# Side-chain swaps in a minibinder against a Natronomonas universal stress protein

The target was a universal stress protein from an unclassified Natronomonas.

Target sequence: MQYDSVLIATDGSEQATDAASHACDLARRHDATLHAVFAMDTENPDLGDAVETDAIRAELEEHGETALEAVAEVAAAHDVELETTLLEGEPFDAVLTYVEENDVSVIVVGRRGRSENLRVLLGSTADSILRHSSVPVFVCPRTPG

Starting minibinder: HILYGRFPAPIGEGAILNAYLRYDGDTDVLEVYYRIDKNPGDPVDEDLLEEALEQADEFLEDFLFLIENQ

Predicted structure:
């Protein structure tokens, strides 16, 4: 089994940066292109509240650009070819749609920065990707802290 | 430190081989679990199953590679 492309989904956290390092290791191993994506999840994507929606979108876009730049620094350090994309919509749905549209070979995710309880739980996006993906998935560990 | 992996592969119309991997870095325990998910009566293509099992072994090699590079 040979991957032509590896996807890392980032939310800009340090956990996502750790996951990006694993994604780069896989991409190097398979001589694959890394796809880094950030999903801009506006709460009401169907609503046309132009002024407030535009401000929320701009803030998410700026956050996404910063998150993707962090992945780009990791990819450069690993000498991995990188493509970055901002996605719109609910995160797990947007990621899985991108995977299908771009023939992505494998997904790498970290846990989102949720501290919901004393147990080790997957974030809802990571859990949904793991359960519904048609391609292999790695879920990388959280950094203790 | 827990790494999870899931490898799905179609092995027939409506039938999927799933391999689930879990590594606990604190205990150095690796767990591997295979299951076939299908509806009763859905056929399994034996050639596809053999190929899926070989690909699952390669996925396990990638999983072990990630463990070593932590």

Every structure described here, and every rise, fall or lack of change in affinity, was estimated by computation rather than measured.

## R6→Q

Binder R6, on the first strand, hydrogen-bonded to the backbone of target L130 and S133, lay against L130, and paired main chain to main chain with V137. With glutamine there, predicted affinity decreased sharply, and the binder could not be placed reliably. Glutamine can donate hydrogen bonds, but it probably lacked the reach and charge that suit arginine to exposed backbone carbonyls.

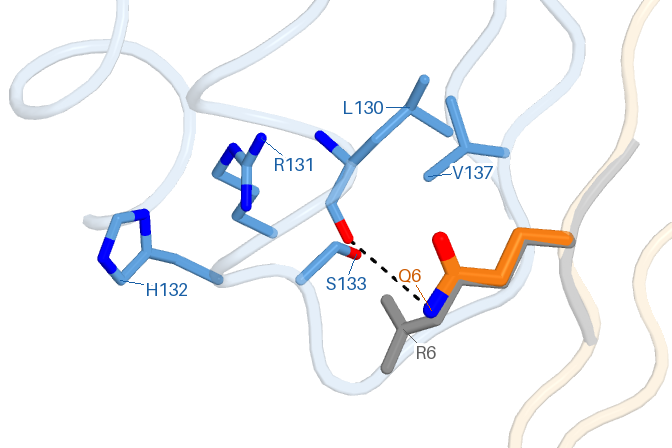
R6→Q near target L130, S133 and V137, with the old side chain gray, the new one orange and the target's residues blue. Throughout, dashed lines are the polar contacts of just the one model drawn; the text counts only contacts that most of the models share.

## F65→T

On the binder's first helix, F65 rested against target D25 and R29. The swap to threonine was predicted to destabilize the complex severely. T65 reached only R29, and binder D62 lost its hydrogen bond to target Y3. A small, β-branched residue presumably could not cover the target's helix as the ring had.

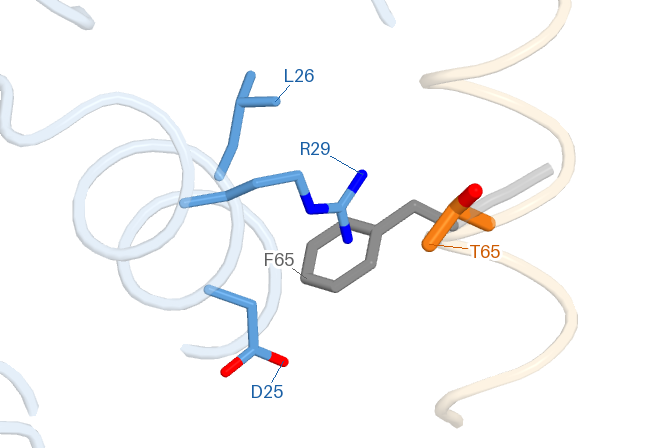
F65→T beside target D25, L26 and R29.

## R6→V

Here valine replaced the binder arginine that bonded to the backbone of target L130 and S133. Predicted affinity decreased, though less drastically than with glutamine. V6 kept the L130 packing and the main-chain pairing with V137, but the bonds to L130 and S133 were gone. Valine's liking for strands may explain why it fared better than glutamine.

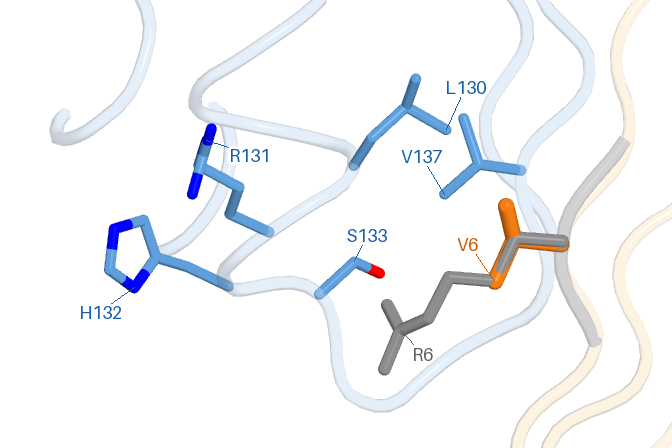
R6→V with target L130, S133 and V137.

## F7→M

Binder F7, next along the strand, touched target M1 and P136. Methionine left predicted affinity essentially unchanged, and the parent sequence was kept. M7 held on to P136 while giving up M1, suggesting that neither the ring nor its M1 contact was essential.

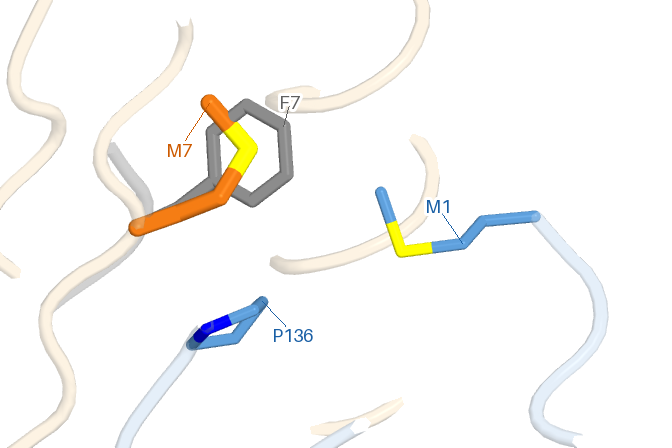
F7→M next to target M1 and P136.

## F7→V

The same binder phenylalanine, lying against target M1 and P136, became valine. This was predicted to destabilize the complex greatly, and no dependable pose emerged. Since methionine had been tolerated, greasiness alone seemed insufficient: the side chain probably needed length to lie over P136.

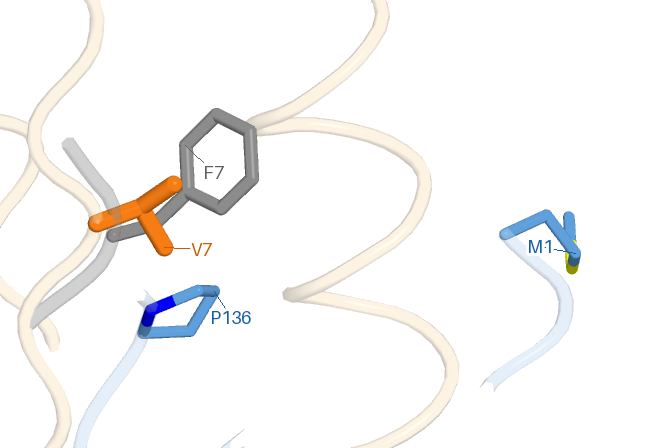
F7→V next to target M1 and P136.

## E50→A

E50, in the binder's first helix, had no persistent contact with the target. With alanine, predicted affinity increased, and this design became the parent sequence. A50 stayed out of the interface too, although binder P8 gained a contact with target P136. The contacts did not really explain the gain; alanine may have steadied the helix or eased repulsion in an acidic stretch.

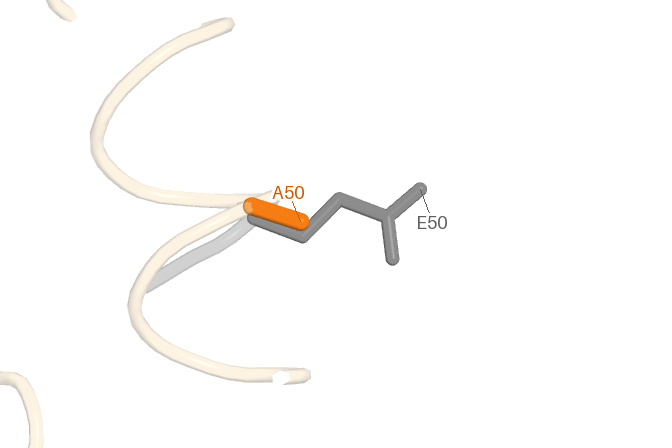
E50→A, with no target residue near enough to be drawn.

## R6→Q, P8→K, E61→D and D62→L

Besides removing binder R6 and its bonds to the target backbone, this design replaced P8, which sat on target S134, V135 and P136, and E61, which grazed R29. It also replaced D62, which formed a salt bridge with target R29, hydrogen-bonded to Y3 and H30, and leaned on L26 and H30.

Predicted affinity decreased steeply, leaving no trustworthy pose. R6→Q had done as much alone, so the other swaps could not be judged, although leucine could not have kept the polar bonds of D62.

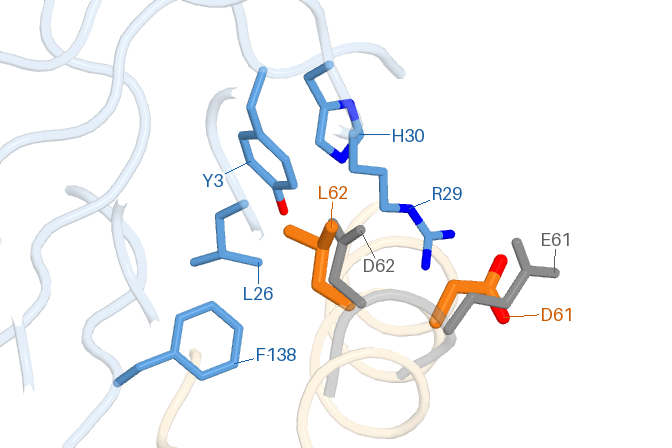
D62→L and E61→D near target Y3, L26, R29 and H30.

## L3→W

Binder L3, early in the first strand, packed against target C140 and P141. Tryptophan was predicted to stabilize the complex and was carried forward. W3 retained those partners and also reached target H22, which binder Q70 stopped touching. Binder H1 picked up target P141, and binder Y4 picked up R111. The broad indole probably helped by spanning the gap between the target's strand and its neighboring helix.

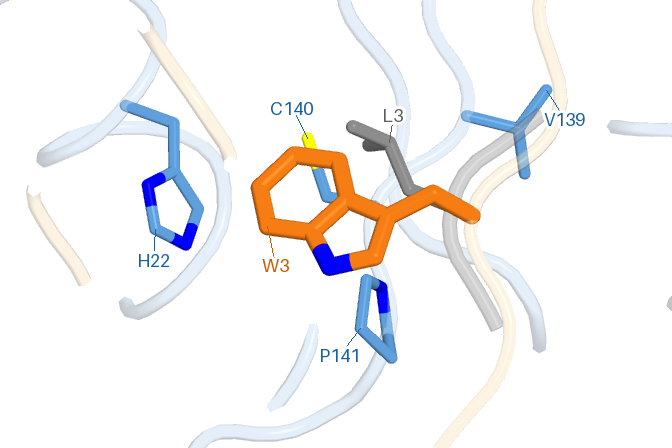
L3→W among target H22, C140 and P141.

## W3→F, Y4→K, F65→Y and L66→A

On the binder's strand, W3 touched target H22, C140 and P141, while Y4 lay against R111, L122 and V139 and paired with the V139 backbone. On its helix, F65 covered target D25 and R29, and L66 met H22 and F138.

Together the swaps brought a large decrease in predicted affinity, with no credible placement of the binder. Shrinking positions 3 and 66 may have left cavities, and lysine may have been repelled by target R111, but no single swap could be blamed.

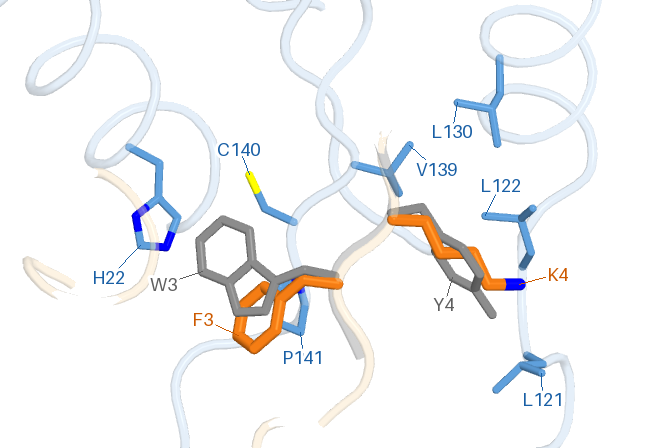
Y4→K and W3→F laid onto the parent's pose, near target H22, L122, V139, C140 and P141.

## H1→S, Y4→E, F7→M and E54→R

Binder H1 touched target P141 and P144, Y4 touched R111, L122 and V139, and F7 touched M1 and P136. E54, on the helix, had no lasting partner in the target. Predicted affinity increased, and all four swaps entered the parent sequence.

E4 formed a salt bridge with target R111 and kept its packing and backbone pairing with V139. S1 retained only P141, M7 retained only P136, and R54 made no regular contact. Binder Q55 gained target M1, while binder D62 lost its bond to target Y3. The salt bridge was chemically sensible, but this design could not show which swap mattered.

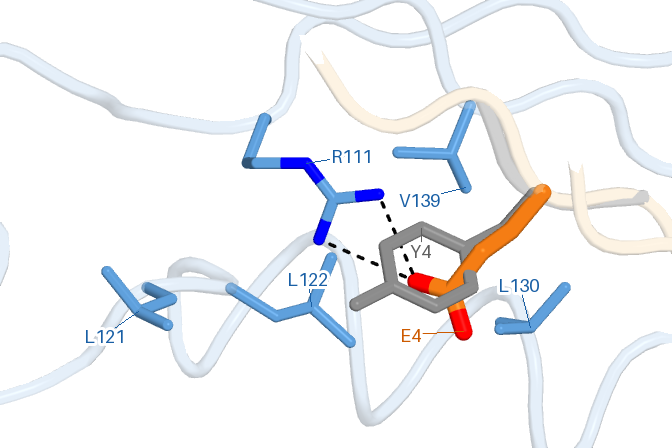
Y4→E with target R111, L122 and V139.

## E4→D, D62→S, F65→Y and L66→I

Binder E4 bridged to target R111 and paired with V139. D62 now bridged to R29, hydrogen-bonded to H30 and packed against L26, H30 and F138. F65 still covered target D25 and R29, and L66 met H22 and F138.

The combination was predicted to destabilize the complex heavily, and the pose became uncertain. Serine removed the charge facing R29, aspartate shortened the reach toward R111, and isoleucine brought β-branching into the helix. Any of these, or the tyrosine hydroxyl, could have contributed.

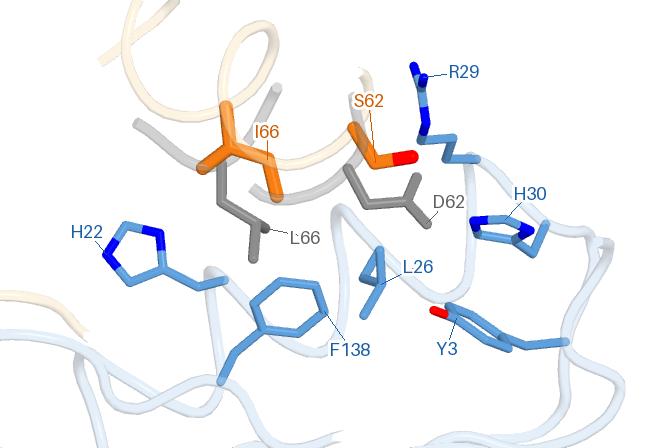
D62→S and L66→I laid onto the parent's pose, near target H22, L26, R29, H30 and F138.

## W3→M

Methionine replaced the binder tryptophan that lay against target H22, C140 and P141. Predicted affinity decreased dramatically, and no reliable pose was found. Leucine had supported a pose here earlier, so a ring was not obligatory. A slender, flexible chain perhaps filled this site less well than either branched leucine or the rigid indole.

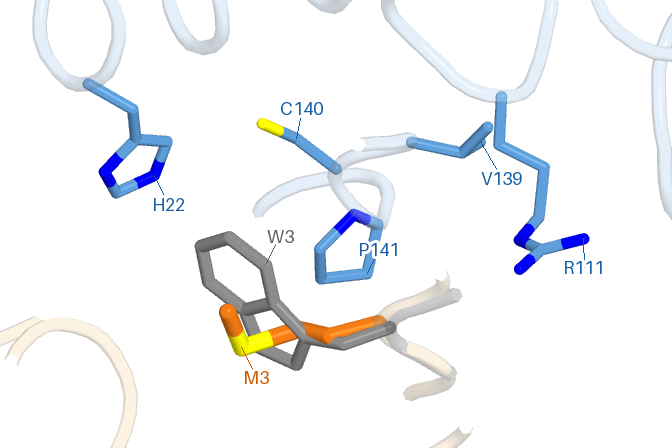
W3→M laid onto the parent's pose, near target H22, C140 and P141.

## I2→L, W3→H, E4→Q and E58→Q

Binder I2 packed against target R111 and hydrogen-bonded to it through the main chain. W3 touched target H22, C140 and P141, and E4 engaged R111 and V139. On the helix, E58 lay against target M1 and bonded to its backbone.

A large decrease in predicted affinity followed. The pose shifted, and none of the new residues held a steady target contact. Binder S1, P8 and D62 also lost target P141, S134 and F138, respectively. Changing three consecutive strand residues may have loosened the pairing, though their individual effects were not separable.

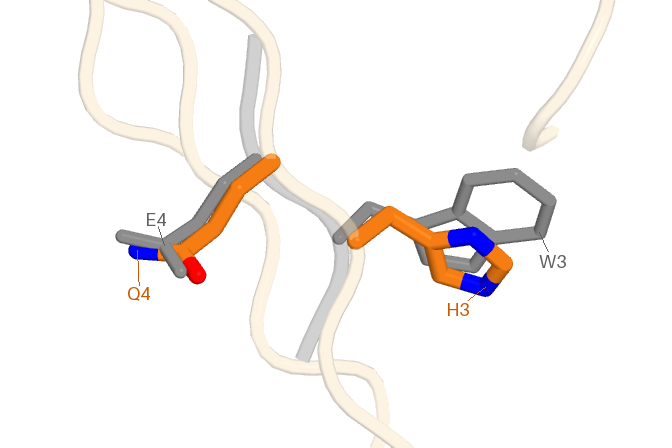
E4→Q and W3→H with the old binder laid onto the new pose, where no target residue is close enough to be drawn.

## E4→Y

This swap restored tyrosine in place of the binder glutamate that bridged to target R111 and paired with V139. Predicted affinity held about level, so E4 stayed in the parent sequence. Y4 packed against target R111, L122 and V139 and preserved the backbone pairing, while binder I2 lost its packing on R111.

Aromatic packing apparently substituted for the salt bridge. With F7→M also neutral on its own, the earlier four-swap gain may have come from H1→S, E54→R or the combination.

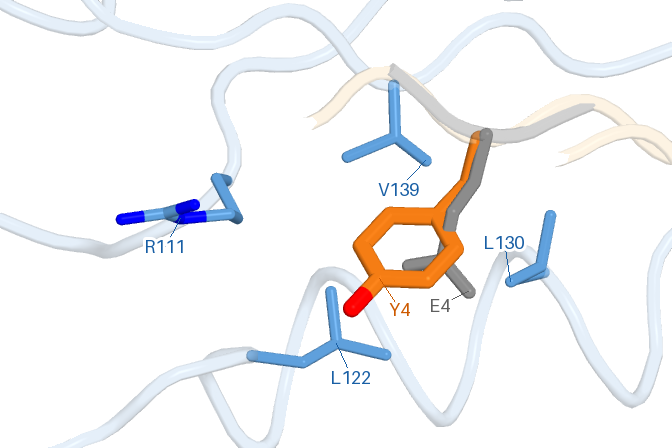
E4→Y with target R111, L122 and V139.

## Q55→Y, D62→F, F65→D and N69→R

Along the binder's helix, Q55 touched target M1, D62 engaged L26, R29, H30 and F138, F65 covered D25 and R29, and N69 only brushed D25. These swaps were predicted to destabilize the complex profoundly, and the binder had no convincing position. Among other possible causes, a ring now replaced the acid facing target R29 and H30, and a new acid sat beside target D25.

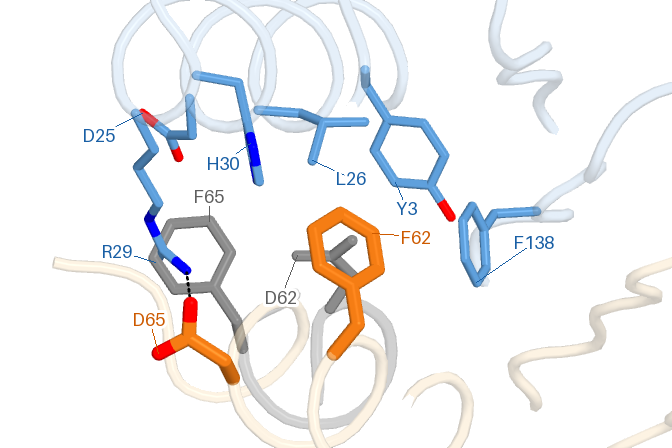
D62→F and F65→D near target D25, L26, R29, H30 and F138.

## L66→K

Binder L66 nestled against target H22 and F138. Lysine produced a steep decrease in predicted affinity, and no pose could be trusted. The likely cost was putting a charge against these rings, where leucine had offered compact, nonpolar packing.

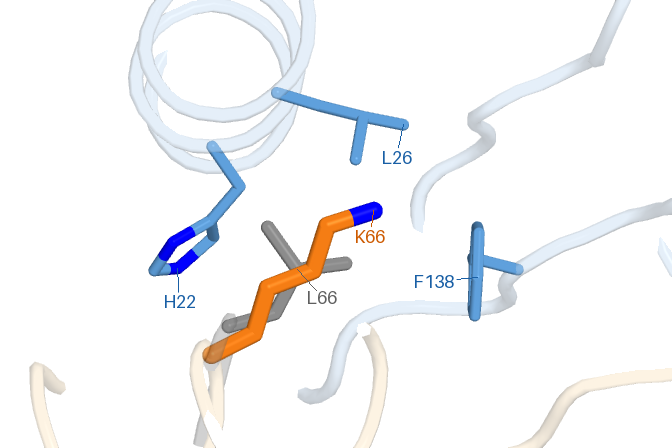
L66→K laid onto the parent's pose, near target H22, L26 and F138.

## The final design

The best design carried H1→S, L3→W, Y4→E, F7→M, E50→A and E54→R. Its predicted affinity was far higher than that of the starting minibinder, and its interface was modelled with confidence.

Final sequence: SIWEGRMPAPIGEGAILNAYLRYDGDTDVLEVYYRIDKNPGDPVDEDLLAEALRQADEFLEDFLFLIENQ

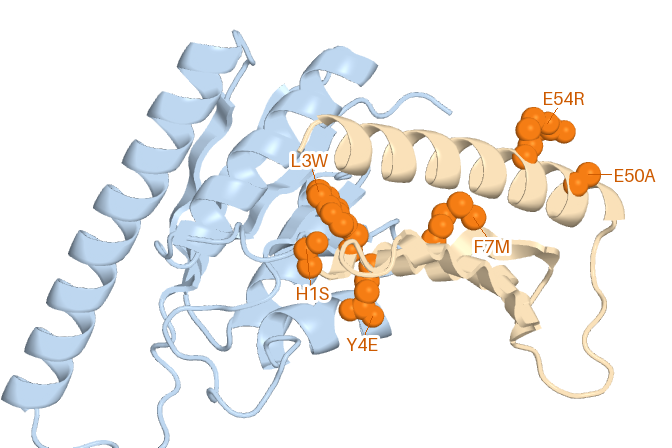
The whole final complex, with the target pale blue, the binder pale orange and the side chains that differ from the start as orange spheres.

## What this target wants

The predictions favored a binder strand paired with target V137 and V139. Binder position 3 did best as tryptophan, spanning target H22, C140 and P141. Position 4 accepted glutamate or tyrosine beside target R111. Position 6 favored arginine, bonding to the backbone of target L130 and S133, and position 7 a long hydrophobic residue, phenylalanine or methionine, over target P136.

On the binder's helix, the predictions favored an aromatic ring at 65 across target D25 and R29, and leucine at 66 against H22 and F138. Aspartate at 62, facing target R29 and H30, looked worth keeping, though it was only ever changed alongside other residues. Binder F59 and F63 also packed on target F138 but were never varied. Away from the interface, alanine was preferred to glutamate at 50.

The single swaps to avoid, by these predictions, were methionine at 3, glutamine or valine at 6, valine at 7, threonine at 65 and lysine at 66.